# Fitting a minibinder to a helical face of ribonuclease H

This site on ribonuclease H from Nothobranchius poses a problem of mixed chemistry. Its helices expose leucine, isoleucine, valine and small alanines, bordered by arginines and glutamates. A binder has to cover the nonpolar surface closely while leaving the charged groups with either water or a partner. Every structure and outcome here is computed by prediction, and none is measured.

Target sequence: MGLAACQHCSDDAIASVPPPSPPQTLLNHNHHYYDQSVCADLPTVYVDGSAFRHGPAPGAGVGVVWVDGDRRESQCYSLGERTSQFAEVAGIVIVLRGARDRGFRKLVICTDSDYTRLSFLCHLPSWKSNGFQTANRKPVKHEALFRACDILMTALDMHVYWRKVKGHSCAPSPEKELNDPGLF

Starting binder: MSEKEKIEFKFDENGNVEKIYIYGPGLSAAGIKRAADFILDNLEKQLDLAEKGLFRSLTKEEAEEFLKE

The binder has 69 residues, and all the target residues discussed have higher numbers. At the start, the binder's first helix lays I32, A35, I39 and L40 against the target, mainly around I151 and L152. Its second helix presents L43, L47, A50 and E51 to a surface running from R97 to R82, and its third strand brings F55 and S57 up to A144 and R147. Each variant is made from, and compared with, the incumbent, meaning the best design so far.

## A binder loop and the second helix

P25N is predicted to weaken affinity for the target sharply. P25 sits in a binder loop with no lasting target contact, yet the variant cannot be placed on the target with confidence. Contacts do not explain this, though proline's restricted backbone may help shape the loop. Proline stays.

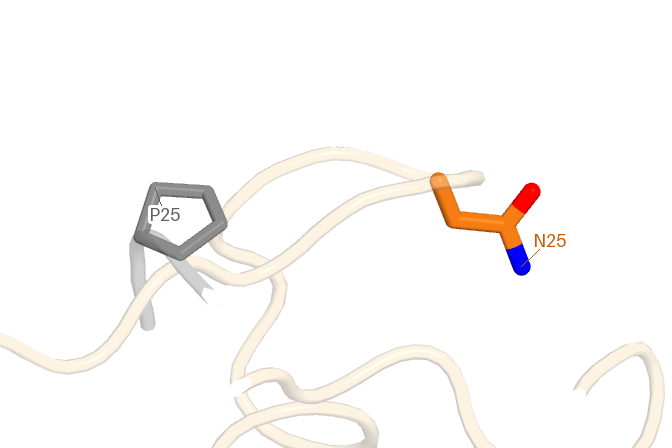
P25N laid onto the earlier design's pose, with no target residue near enough to draw; in all close-ups the old side chain is gray, the new one orange and target residues blue. Here and below, any dashes link polar atoms that lie close in one sampled model; some don't hold up in repeat predictions, and the text doesn't count them.

Following Q46F, the modelled complex is much more stable. In the second helix, Q46 only grazes target A144 and A148, whereas F46 rests against L145 and A148. An aromatic ring probably covers this nonpolar patch better than an amide, enough to outweigh lost contacts of I39 with I151, L43 with V93 and L47 with A90. This variant becomes the incumbent.

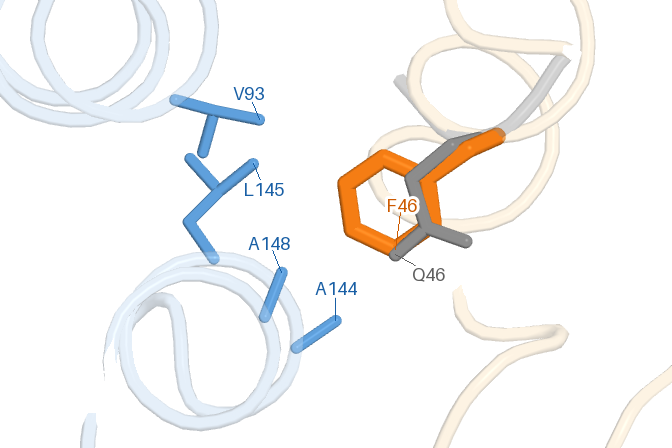
Q46F with target V93, A144, L145 and A148.

## Around R147 and the helix faces

I22Q together with E44I weakens predicted binding. Position 22, on the second strand, still lies against target R147, and position 44, in the second helix, still meets F184. However, binder S57 loses a hydrogen bond to E143. Glutamine may suit the nonpolar stem of the arginine less well than isoleucine, but the effects of the swaps cannot be separated. Neither is kept.

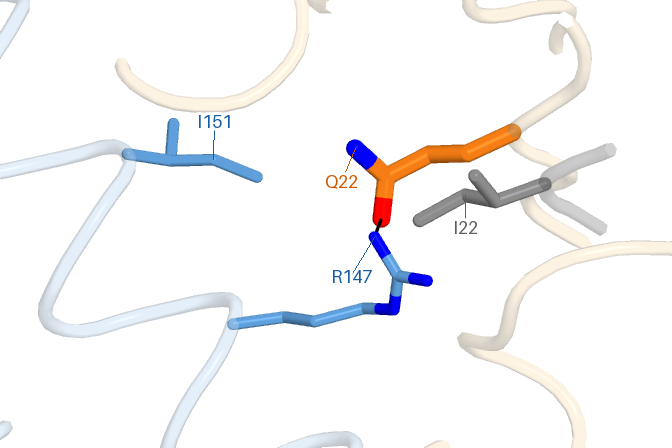
I22Q with target R147 and I151.

With A36D and E44D, expected affinity is severely compromised, and no reliable pose emerges. In the incumbent, A36 of the first helix brushes target I151, L152 and A155, while E44 lies against F184. A carboxylate at 36 would face nonpolar surroundings, and aspartate is also a poor helix former, so either swap could contribute. Both are dropped.

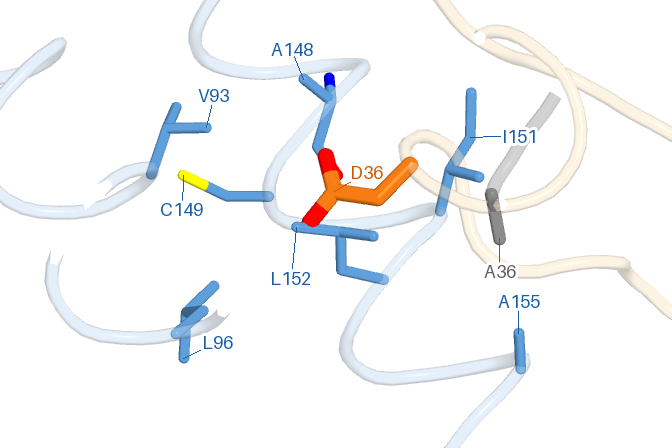
A36D laid onto the earlier design's pose, with target residues including A148, I151, L152 and A155.

Compared with the incumbent, the binder carrying E5I shows a loss of predicted affinity. E5, in a loop near the N terminus, forms a salt bridge with target R147, while I5 finds no stable partner. Binder L43 also loses touch with I94. Removing the charge pair is the likeliest cause, and glutamate is retained.

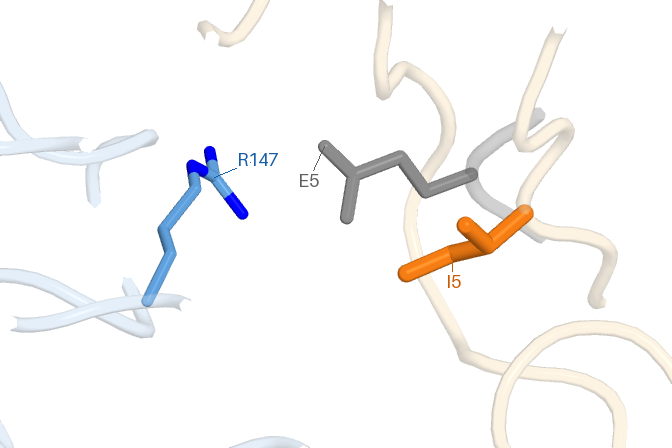
E5I with target R147.

Pairing A35L with L47P is predicted to weaken affinity greatly, leaving the binding pose uncertain. A35 had fitted against target I151, and L47 had lightly touched the area around F86, A90 and L145. Leucine could crowd the first site, and proline within the second helix could break its backbone hydrogen bonding. Neither explanation is tested alone, and the incumbent stands.

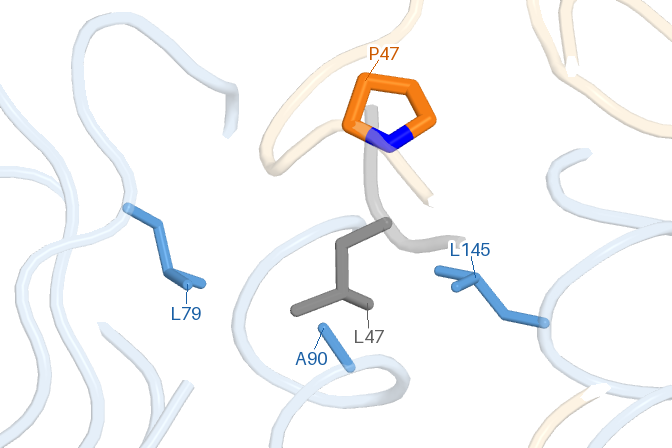
L47P laid onto the earlier design's pose, with target L79, A90 and L145.

## The third strand and the surface from R82 to A148

After F55L, the computed complex is far less stable. Leucine on the third strand still reaches target A144, and L47 picks up A90, but F46 comes away from L145 and S57 loses its backbone hydrogen bond to E143. The larger ring seems to help seat the neighbouring parts of the binder. F55 remains.

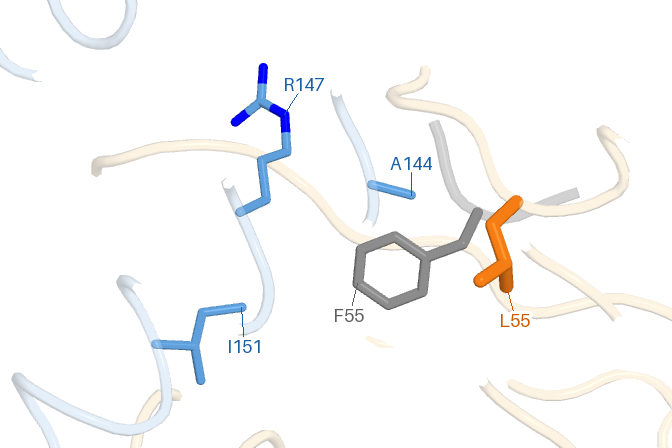
F55L with target A144, R147 and I151.

D48N weakens modelled binding. D48, in the second helix, only skims target R82, whereas N48 hydrogen bonds to it. Meanwhile the S57 backbone bond to E143 disappears. The new bond may not repay that loss or the removal of a negative charge near an arginine, so the swap is set aside.

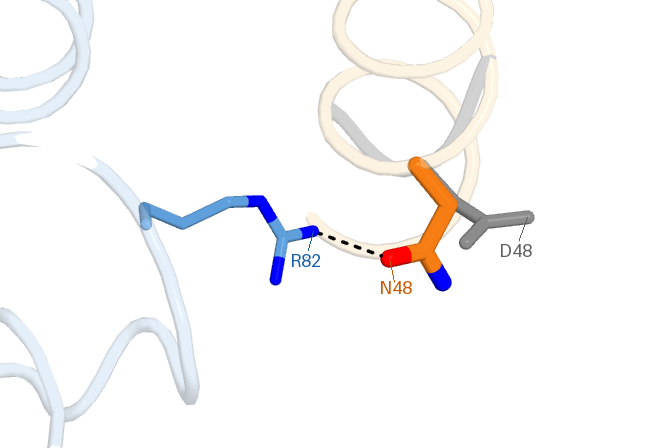
D48N with target R82.

For F46L with A50D, predicted affinity is badly compromised. L46 keeps just a glancing contact with target L145, where phenylalanine covered L145 and A148. D50 still meets L145, adds F86 and hydrogen bonds to H142. Binder A36, I39 and L43 gain packing, but L27 leaves I151, E51 leaves F86 and S57 loses a hydrogen bond to E143. Both reduced coverage and a partly buried charge are plausible costs. The pair is rejected.

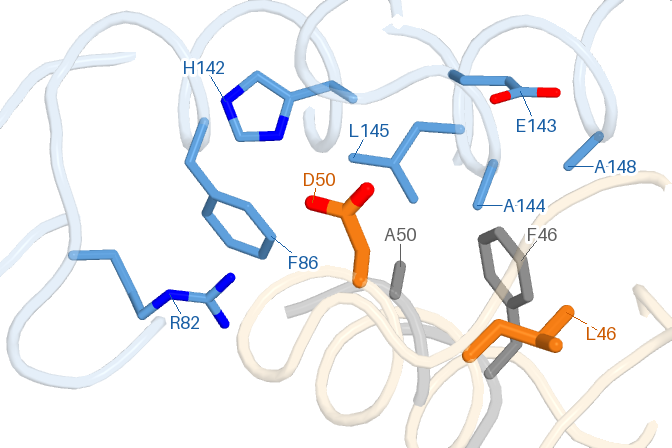
F46L and A50D with target residues including F86, H142, L145 and A148.

## The first helix and the surface near R97

Relative to the incumbent, the I39L binder shows a large loss of expected affinity. I39 nestles against target A148 and L152, but leucine scarcely reaches L152. Binder L27 and A35 lose I151, and I32 loses T154, although D37 and D41 gain salt bridges to R100 and L47 gains A90. Since these side chains are isomers, the fit probably depends on where the chain branches. Isoleucine is kept.

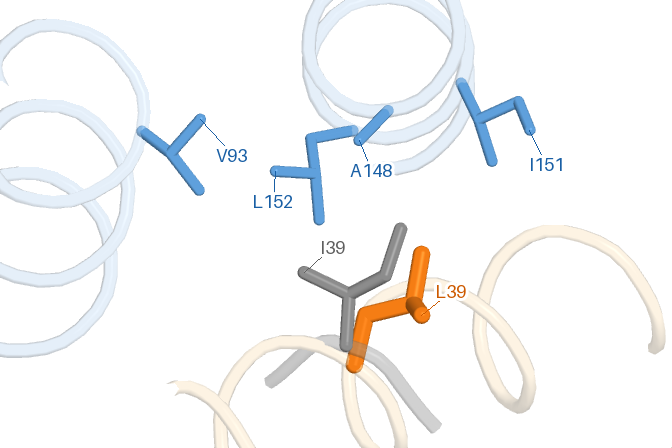
I39L with target V93, A148, I151 and L152.

L43Q is expected to reduce affinity steeply. Like leucine, glutamine lies against target I94 and R97, but the binder shifts, losing the E51 salt bridge to R82 and the S57 backbone bond to E143. A polar amide may be poorly accommodated at this early position in the second helix. The swap is not adopted.

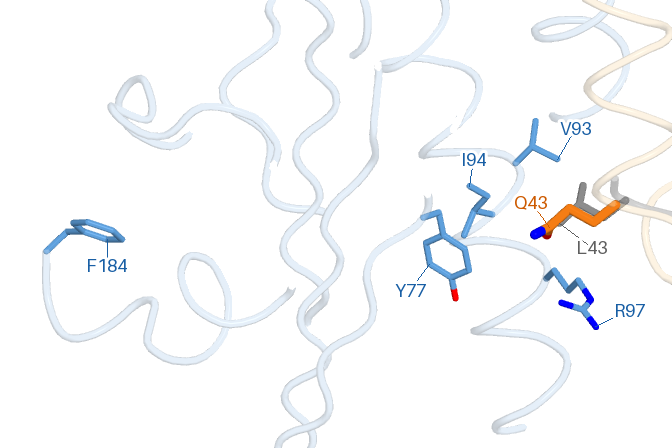
L43Q with target Y77, V93, I94, R97 and F184.

Following G26N and L43P, the predicted complex is more stable. Loop position 26 has no persistent target contact before or after. P43 keeps R97 and trades I94 for F184, and binder L40 gains a backbone hydrogen bond to R97. Proline is nonpolar and often tolerated near the start of a helix, so it may help position the adjoining backbone, but a contribution from N26 cannot be excluded. Both swaps join Q46F in the new incumbent.

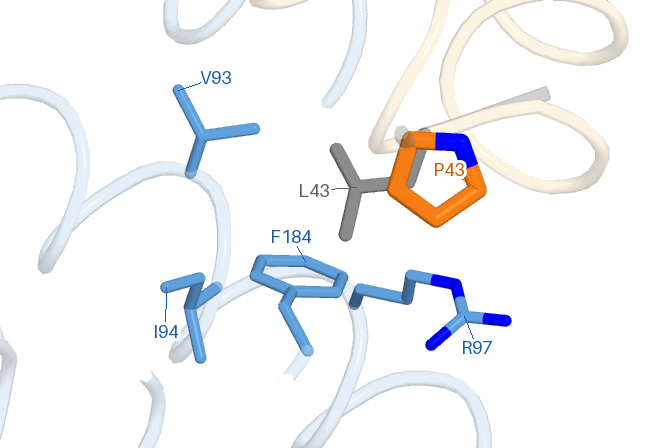
L43P with target V93, I94, R97 and F184.

## The central patch and its borders

E44Q combined with F46W weakens computed binding. Position 44 gives up its faint contact with target F184. W46 covers V93, L145 and A148 just as F46 does in the incumbent, while binder F55 loses I151. The bulkier ring may nudge its neighbours without reaching new partners, though the charge change at 44 could matter too. Neither swap carries forward.

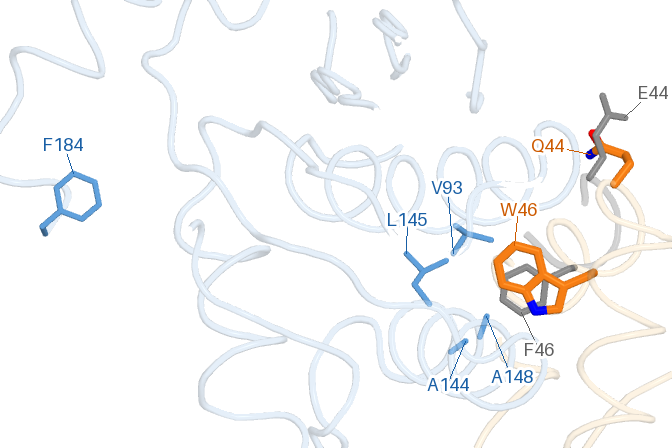
F46W and E44Q with target V93, A144, L145, A148 and F184.

With S57W, predicted affinity is essentially unaltered. Serine on the third strand hydrogen bonds to target E143 and R147, whereas tryptophan lies against R147 and I151. Binder L47 gains A90, but I22 loses R147 and F55 loses A144 and I151. The new packing appears roughly to balance what is given up, and the incumbent keeps its serine.

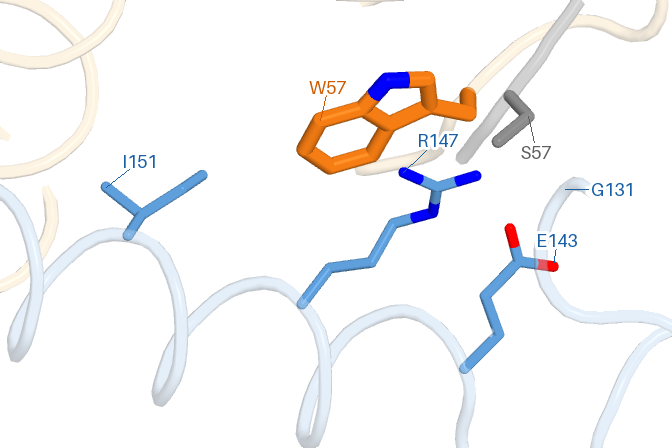
S57W with target G131, E143, R147 and I151.

Against the incumbent, the binder carrying A36M and L40E shows a large drop in predicted affinity. M36 makes fuller contact with target I151 and A155 than alanine did. E40 forms salt bridges with R97 and R100, replacing leucine's packing against those arginines and L152 and its backbone bond to R97. Binder F46 gains A144, but I32 loses T154, I39 loses L152 and P43 loses R97. Either swap might unseat the first helix, and both are discarded.

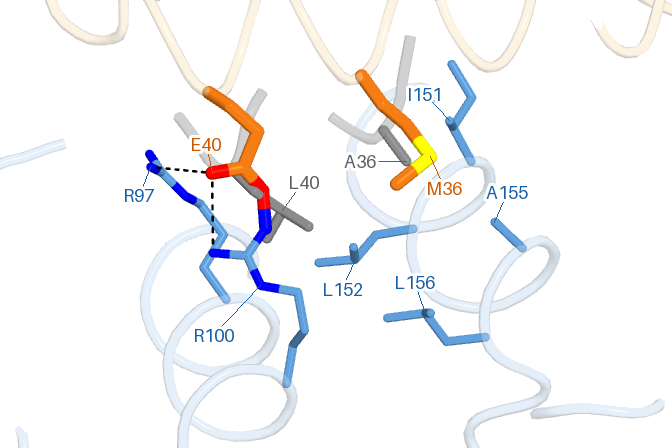
A36M and L40E with target R97, R100, I151, L152, A155 and L156.

## What the target asks of a binder

The best design overall carries G26N, L43P and Q46F. It is predicted to bind much better than the starting binder, with a confidently modelled interface.

Final binder: MSEKEKIEFKFDENGNVEKIYIYGPNLSAAGIKRAADFILDNPEKFLDLAEKGLFRSLTKEEAEEFLKE

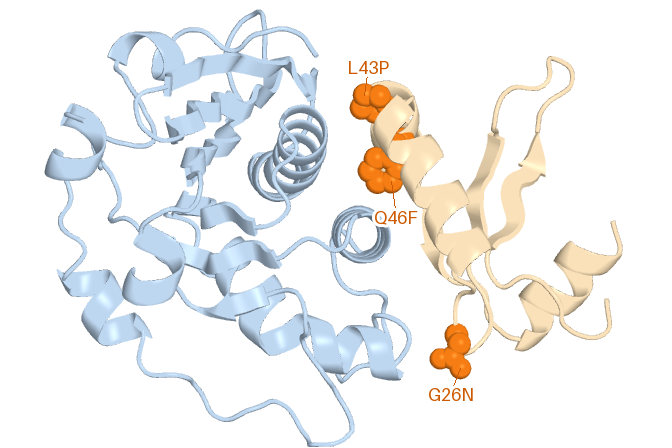
The final complex, with the target pale blue, the binder pale orange and side chains that differ from the start as orange spheres.

The predictions favor a closely fitted nonpolar centre. They call for phenylalanine at binder position 46 over target V93, L145 and A148, phenylalanine at 55 over A144 and I151, and isoleucine at 39 against A148 and L152. I32, A35, L40, L47 and A50 complete that surface, with alanine retained at 36, though none of these is tested alone. Position 43 appears to prefer a nonpolar residue, with proline favored in the company of N26.

At the rim, the models favor keeping acidic E5 and D48 near target R147 and R82, and the final design retains the E51 salt bridge to R82. Position 57 accepts either serine's hydrogen bonds or tryptophan's packing.

The predictions argue against replacing P25 with asparagine, putting glutamine at 43, or treating leucine as a stand-in for I39 or F55. More tentatively, since those swaps come in pairs, they discourage acids at 36, 40 and 50 and proline at 47. A new hydrogen bond or salt bridge is not enough to raise predicted affinity in these variants when established contacts slip elsewhere.